User: How does a binder grip a surface where long, positively charged side chains sit beside greasy and aromatic ones?

Expert: It has to cover the nonpolar patches while leaving the charges either paired or in water. That is the problem at this mostly helical site on a DNA ligase LigA-related protein from Bacillota. The structures and binding effects described here are all predictions, not measurements.

User: The binder is a nanobody, numbered sequentially along its chain, as is the target.

Target sequence: MNEEKIIEKLNRRQRQILVHSFLYYKLNESIIPDPTYDQWCMELVDLQEQYPELAKKTAYYNICQHFDRSGSGFFIKNYPPEIISTAFHLLYQHYKKRDLDLRFEDFIVRYGYYI

Starting nanobody: EVQLVESGGGLVRAGGSLRLSCAASLRTFFEGIYAVGWFRQDPGKEREFVAAISLLEGETSYPDSVKGRFTISKDNARNAVYLQMNNLKPEDTAVYYCAVIFWGELNSDDYDYWGQGTQVTVSS

The two are predicted to dock like this:
């Protein structure tokens, strides 16, 4: 795997974890099982430890360097807006599959967010 | 609202090839999901699983009906997923749907969000 592919994999794993951390710790929601979240956190930590110099080149390293093997994003206080947006769209689809009958704009107000 | 957009469908003669594309209108949408799949459906029938790929590890799954003829792939730079369909047969005629799953088996029949579909027609 070349360096570009490794950095891309790091960025994707970081964004994946940030999305689900936001859902769980900021919204008190979960769309994946807790053991899955824990495993994905561990996989991110392992990948960053395997490629420490490449990890420093990733877009979310300033946040993601602080993950440890506890498997928790609880330490994160502020999330990038694009992560928040992605998280809300995923959560919205999760609830729409479960018979939610609200517009997206009205849905996010339930969590104190506005367009 | 985020949309999954399929493209590349059309009319092709038996034995021909088509390449379908799936992209999300929110470019980062794929970053929060586990896998993308392709399904197909004839009118009045159940959707049939065609192919899936996990977005991080690139693991793929195919049913026997398309294995060896269809190849699913991902382009992370474009945030797109492709289905290359070779040696097409009239029985491959259907509406093809892109779908995403947050978590689960690649060959699940219960994906979480679905595109609008693109028509593929294979003439004899």
């Amino acid at each position: 795997m070349n360096e570009e592919k490794i950095i891309e994999k790091l960025n994707r794993r970081q964004r994946q974890i940030l999305v689900h951390s936001f859902l769980y710790y900021k919204l008190n929601e979960s769309i994946i099982p807790d053991p899955t979240y824990d495993q994905w956190c561990m996989e991110l930590v392992d990948l960053q430890e395997q490629y420490p110099e490449l990890a420093k080149k990733t877009a979310y390293y300033n946040i993601c360097q602080h993950f440890d093997r506890s498997g928790s994003g609880f330490f994160i206080k502020n999330y990038p807006p694009e992560i928040i947006s992605t998280a809300f769209h995923l959560l919205y689809q999760h609830y729409k599959k479960r018979d939610l009958d609200l517009r997206f704009e009205d849905f996010i107000v339930r969590y104190g967010y506005y367009i | 609202e985020v949309q999954l957009v399929e493209s590349g469908g059309g009319l092709v003669r038996a034995g021909g090839s088509l390449r379908l594309s799936c992209a999300a209108s929110l470019r980062t949408f794929f970053e929060g999901i586990y896998a993308v799949g392709w399904f197909r459906q004839d009118p009045g029938k159940e959707r049939e699983f065609v192919a899936a790929i996990s977005l991080l590890e690139g693991e793929t799954s195919y049913p026997d009906s398309v294995k060896g003829r269809f190849t699913i792939s991902k382009d992370n730079a474009r945030n797109a997923v492709y289905l290359q369909m070779n040696n097409l047969k009239p029985e491959d005629t259907a509406v093809y749907y892109c779908a995403v799953i947050f978590w689960g088996e690649l060959n699940s029949d219960d994906y979480d969000y679905w595109g609008q579909g693109t028509q593929v027609t294979v003439s004899s």

Each round mutates the current lead, which begins as this nanobody. What does Trp103Thr in CDR3 do?

Expert: It is far inferior by the score. The binder's Trp103 lies against target Ile32, Pro33, Thr36 and Trp40, and with threonine no reliable complex is predicted. A short side chain probably cannot cover what the broad indole ring does.

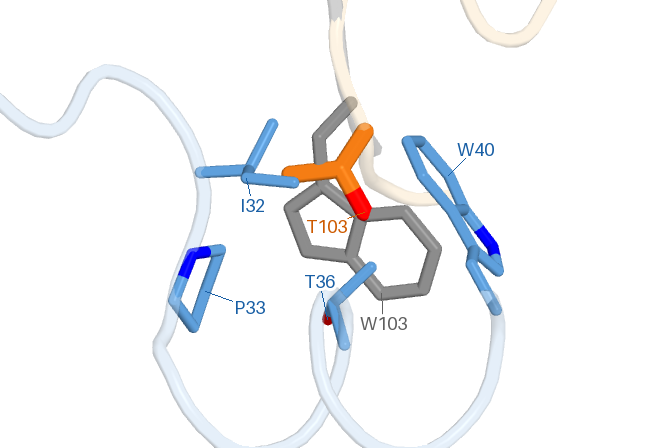
Trp103Thr beside target Ile32, Pro33, Thr36 and Trp40, with the old side chain gray, the new one orange and target residues blue. The close-ups each come from a single predicted structure, whose polar contacts are dashed; some don't hold up in repeat predictions, and the text doesn't count them.

User: And Leu26Asn in CDR1?

Expert: By the score, it is inferior to the current lead. Leucine rests against target His89, whereas asparagine hydrogen-bonds to it. An amide gives up bonds to water to make that contact, so the exchange may not repay the lost nonpolar packing.

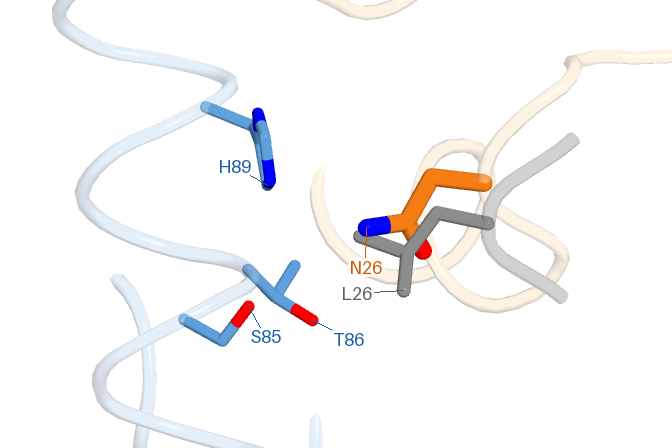
Leu26Asn with target Ser85, Thr86 and His89.

User: How does Trp103Asn fare?

Expert: The score rates it far inferior. The ring's packing from target Ile32 to Trp40 gives way to an uncertain pose, suggesting that a small amide is a poor substitute on this largely nonpolar patch.

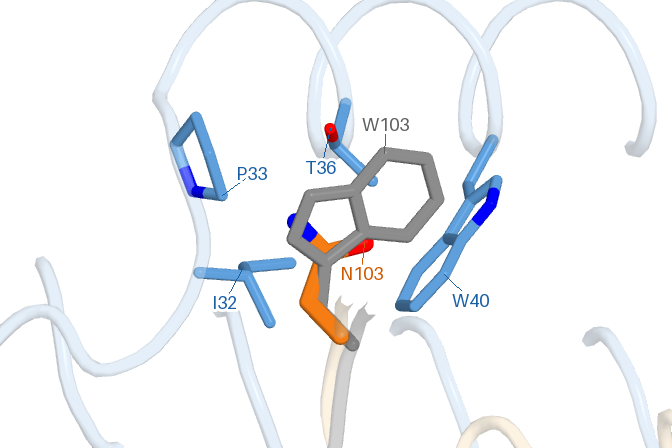
Trp103Asn with target Ile32, Pro33, Thr36 and Trp40.

User: What about Leu56Lys in CDR2 together with Asp112Glu in CDR3?

Expert: The pair is far inferior by the score. Leu56 originally packs against target Arg12 and Arg13, and Asp112 pairs with target Lys97, but the variant cannot be placed with confidence. Lysine might be repelled by those arginines, though the two mutations cannot be judged separately.

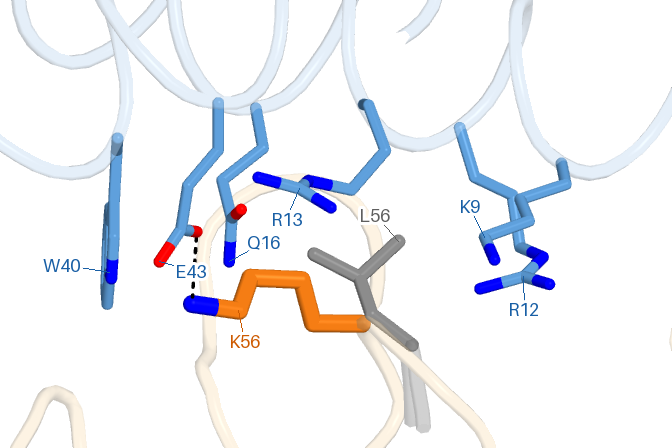
Leu56Lys with target Lys9, Arg12, Arg13, Gln16, Trp40 and Glu43.

User: What happens with Leu56Asn?

Expert: It is superior by the score and becomes the current lead. Asparagine still touches target Arg13 and adds hydrogen bonds to target Arg12 and Gln16. The binder's Phe30 and Leu55 gain contacts with Arg12, while its framework Asn76 leaves target Glu8 and Arg12. A neutral amide plausibly suits these polar neighbors better than leucine does.

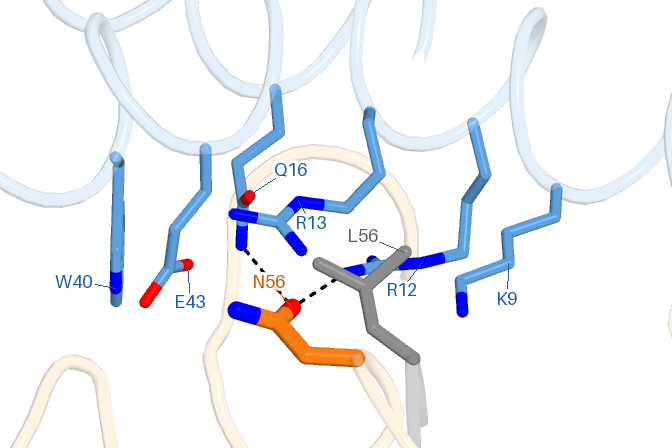
Leu56Asn with target Lys9, Arg12, Arg13, Gln16, Trp40 and Glu43.

User: Take Thr28Val in CDR1 with Tyr111Glu in CDR3.

Expert: That combination comes out far inferior by the score. In the current lead, Thr28 hydrogen-bonds to target Thr86, and Tyr111 has a backbone hydrogen bond with target Lys97. The variant has no dependable pose. Valine lacks threonine's hydroxyl and glutamate replaces a ring with a charge, so either could be responsible.

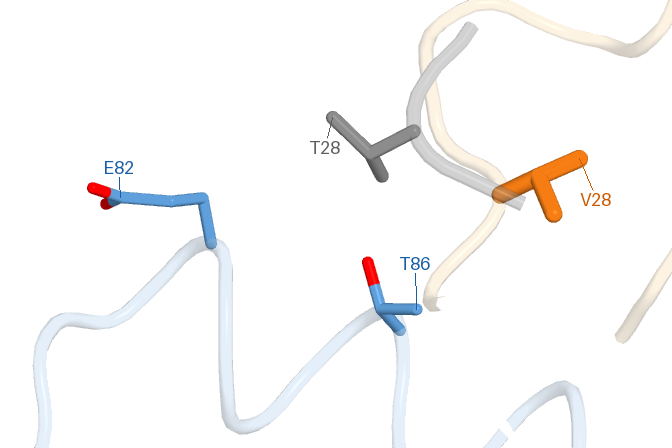
Thr28Val with target Glu82 and Thr86, the variant laid onto the earlier design's pose.

User: And Trp103Lys?

Expert: By the score it is far inferior. Tryptophan's contacts with target Ile32, Pro33, Thr36 and Trp40 are replaced by no clear binding arrangement. Lysine has length, but a thin, charged chain seems unable to stand in for a flat ring.

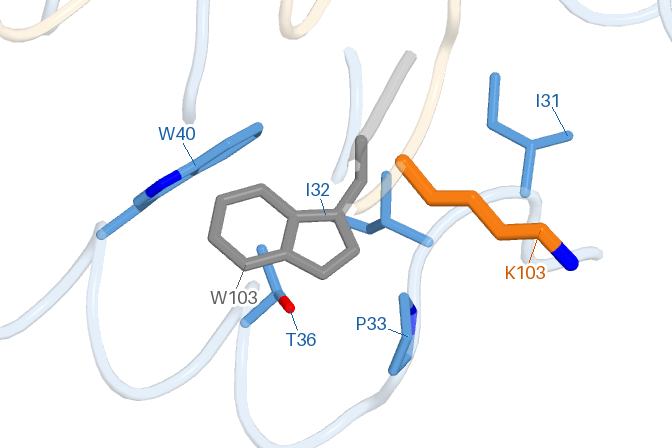
Trp103Lys with target Ile31, Ile32, Pro33, Thr36 and Trp40.

User: What does Tyr34Gly in CDR1 do?

Expert: It is inferior by the score. Tyrosine packs against target Trp40, which glycine hardly reaches. The binder's Trp103 also loses target Thr36 and Trp40, and its Glu57 comes near the like charge of target Glu43. The tyrosine may therefore both make a contact and help position its neighbors.

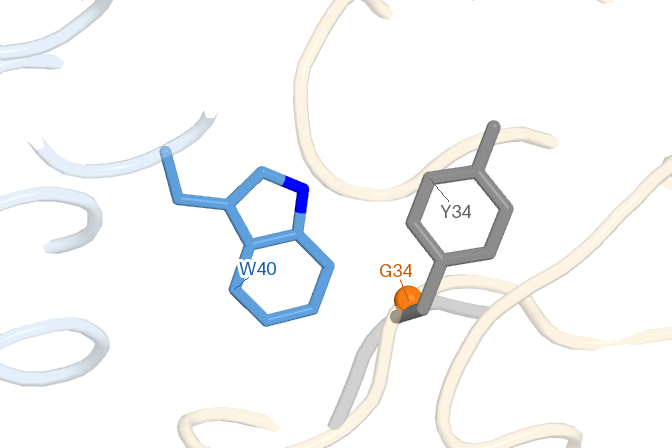
Tyr34Gly with target Trp40.

User: How about Phe30Asp, also in CDR1?

Expert: The score marks it as inferior. Both residues make the same backbone hydrogen bond with target Arg12, so the contacts do not explain the difference. The ring might help support the loop's shape.

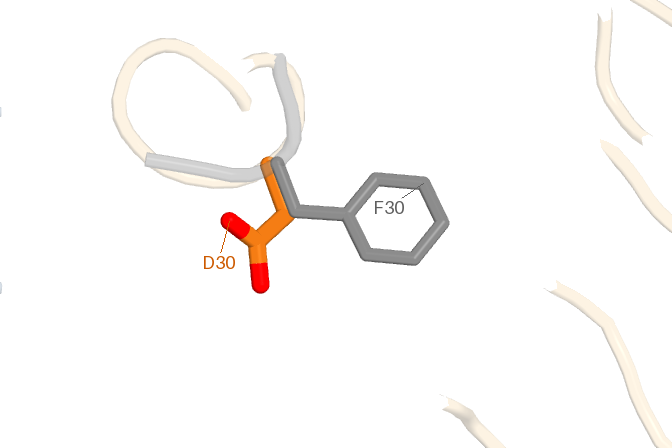
Phe30Asp, with no target residue close enough to be drawn.

User: What comes of Gly32Asn in CDR1 with Tyr111Gln?

Expert: Together they are far inferior by the score. The backbone hydrogen bonds from position 32 to target His20 and from position 111 to target Lys97 survive, and asparagine adds packing against target Val19 and Leu90. However, the binder's Val2, Thr28 and Phe29 lose contacts with target His89, Thr86 and Gln93, respectively. Extra bulk may displace CDR1, but neither mutation is isolated.

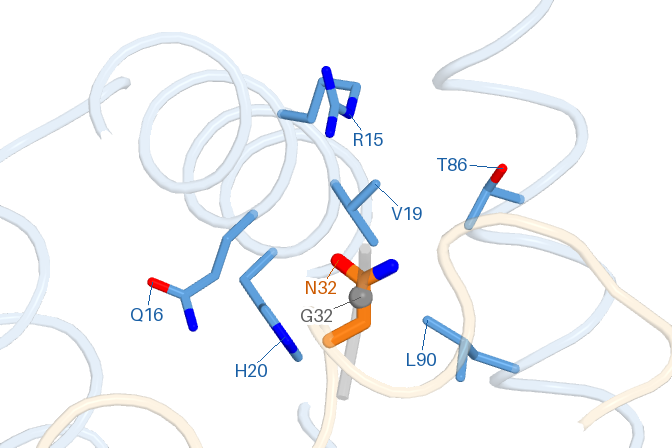
Gly32Asn with target Arg15, Gln16, Val19, His20, Thr86 and Leu90.

User: And Tyr113Phe in CDR3?

Expert: This one is far superior by the score, and it becomes the current lead. Either ring packs against target Gln93, and the binder's Tyr111 loses its backbone bond with target Lys97, so the contacts do not account for the gain. One possibility is that tyrosine's hydroxyl is partly buried without a good partner.

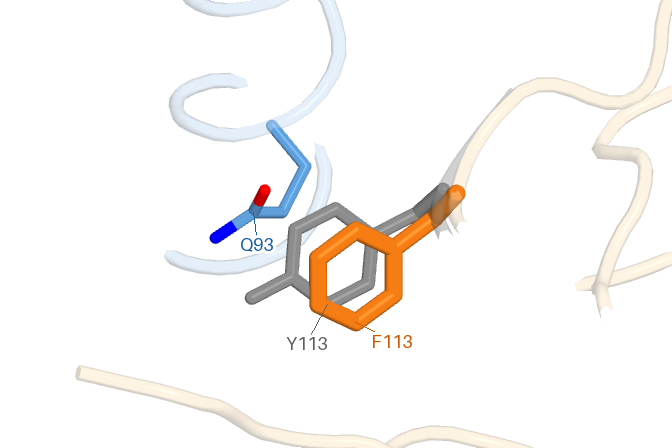
Tyr113Phe with target Gln93.

User: What about Trp103Thr combined with Asp110Glu, both in CDR3?

Expert: The result is far inferior by the score. Threonine still touches target Ile32 and Pro33 but misses Thr36 and Trp40. Glutamate keeps aspartate's charge, yet the salt bridge to target Lys97 disappears and no stable contact replaces it. Trp103Thr already fares badly alone, so the cost of Asp110Glu remains unknown.

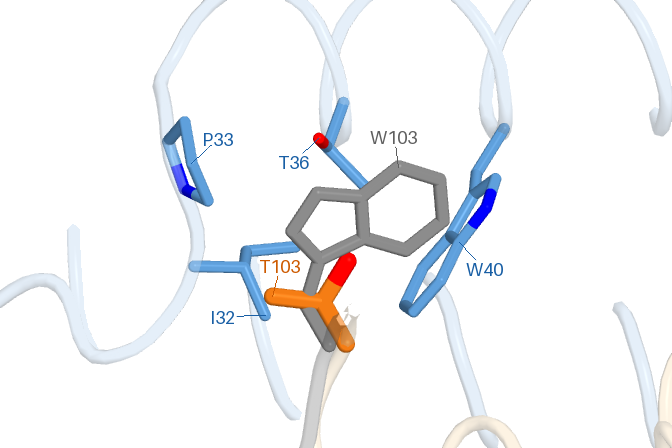
Trp103Thr with target Ile32, Pro33, Thr36 and Trp40.

User: How does Gly32Arg fare?

Expert: It ranks far inferior by the score. Glycine has a backbone hydrogen bond with target His20, whereas the arginine variant yields no trustworthy pose. The space is probably too tight for so large a residue, and nearby target Arg15 may repel its charge.

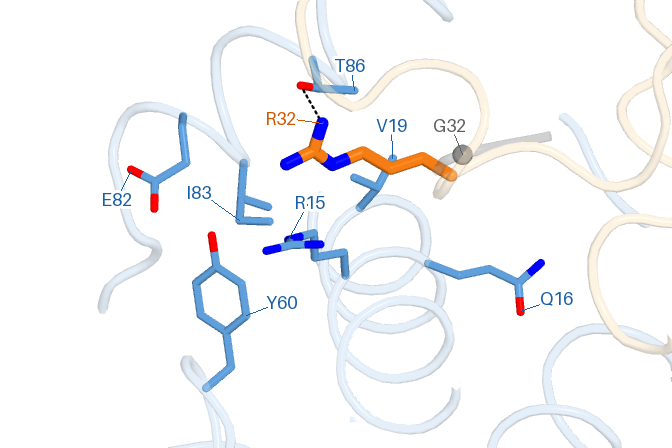
Gly32Arg with target Arg15, Gln16, Val19, Tyr60, Glu82, Ile83 and Thr86.

User: And Glu31Leu in CDR1?

Expert: It is about level by the score, so the current lead stays. Glutamate packs against target Arg15 and forms a salt bridge with it, while leucine lies against both Arg12 and Arg15. The binder's Phe30 and Ile33 also lose backbone bonds with target Arg12. Packing along the arginines' hydrocarbon stems may roughly offset these losses.

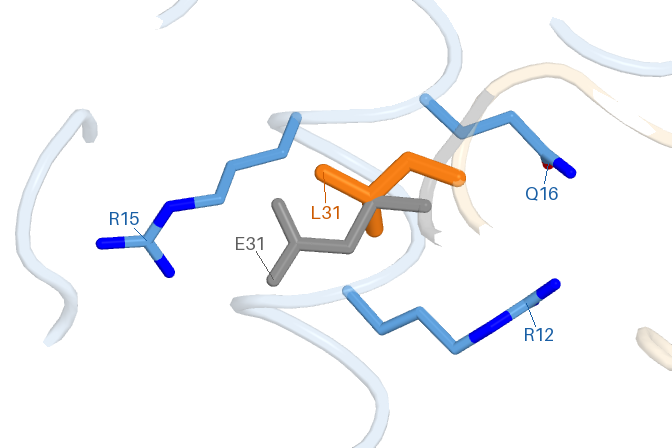
Glu31Leu with target Arg12, Arg15 and Gln16.

User: What does Leu55Pro in CDR2 do?

Expert: The score puts it far inferior to the current lead. Leucine meets target Arg12 through packing and a backbone hydrogen bond, while proline only grazes it. The binder's Tyr34 loses target Trp40, and its Trp103 loses target Ile32. Proline restricts the backbone and has no amide hydrogen, so it may reshape the loop.

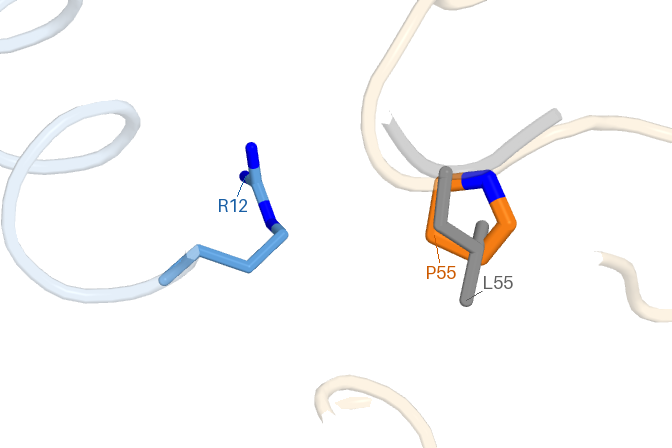
Leu55Pro with target Arg12.

User: How about Tyr111His?

Expert: By the score, that is far inferior. Tyrosine has little contact with target Lys97, and histidine gains a backbone hydrogen bond with it. Elsewhere, though, the binder's Phe30 and Ile33 lose their bonds with target Arg12, and its Trp103 leaves target Trp40. Tyr111 may help hold CDR3 in shape, which would fit the poor results of both pairs that replace it.

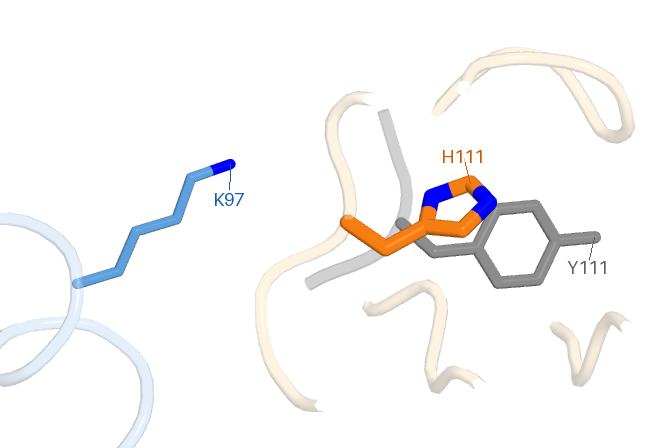
Tyr111His with target Lys97.

User: What happens with Gly32Ser and Asn56Tyr together?

Expert: They are superior by the score, and both pass into the current lead. The backbone hydrogen bond at position 32 moves from target His20 to Gln16. Tyrosine gives up asparagine's hydrogen bonds and packs against target Lys9 and Arg13, and aromatic rings often suit such cationic side chains. The binder's Asn76 regains its bond to target Glu8, while its Glu57 loses the salt bridge to target Lys9. Neither mutation can take the credit alone.

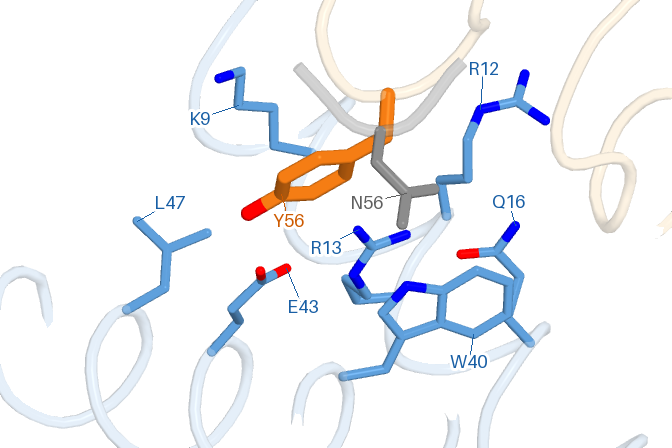
Asn56Tyr with target Lys9, Arg12, Arg13, Gln16, Trp40, Glu43 and Leu47.

User: And Tyr56Arg?

Expert: It is far inferior by the score. Arginine loses tyrosine's packing against target Lys9 but reaches target Trp40, hydrogen-bonds to Gln16 and forms a salt bridge with Glu43. It also places a positive charge beside target Arg13, and the binder's Phe30 and Glu31 lose backbone bonds with target Arg12. Repulsion and a shifted CDR1 probably outweigh the new contacts.

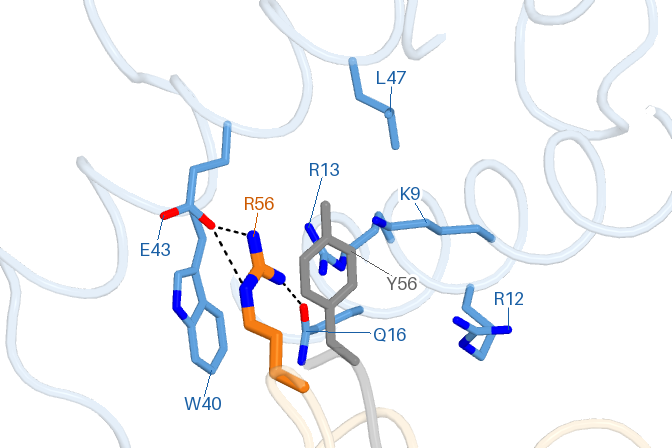
Tyr56Arg with target Lys9, Arg12, Arg13, Gln16, Trp40, Glu43 and Leu47.

User: Which design is best overall?

Expert: It is the one carrying Gly32Ser, Leu56Tyr and Tyr113Phe. By the score it is far superior to the starting nanobody, and its interface is predicted with confidence.

Final nanobody: EVQLVESGGGLVRAGGSLRLSCAASLRTFFESIYAVGWFRQDPGKEREFVAAISLYEGETSYPDSVKGRFTISKDNARNAVYLQMNNLKPEDTAVYYCAVIFWGELNSDDYDFWGQGTQVTVSS

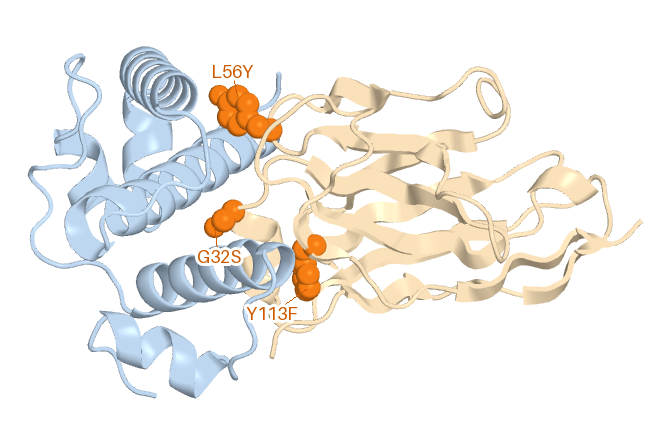
The whole final complex, with the target pale blue, the binder pale orange and the side chains that differ from the start as orange spheres.

User: So what does this target want from a binder?

Expert: The predictions favor aromatic cover around target Trp40, supplied by the binder's Trp103 and Tyr34, with Trp103 extending over target Ile32 and Pro33. They prefer phenylalanine to tyrosine at binder position 113 against target Gln93, and leucine to asparagine at 26 against target His89. Binder Phe29 and Phe102 add packing around target Leu90, though neither is varied.

Beside target Arg13, the predictions favor an uncharged residue at binder position 56, either asparagine or, with Ser32, tyrosine. Position 32 appears to need glycine or serine, while 31 accepts glutamate or leucine. Binder Asp110 and Asp112 pair with target Lys97, although their individual worth is unknown.

The predictions argue against small or charged replacements for binder Trp103, positive charge at 56, bulk at 32 and proline at 55. They also favor keeping binder Phe30 and Tyr111, whose rings may support the loops despite making little contact with the target.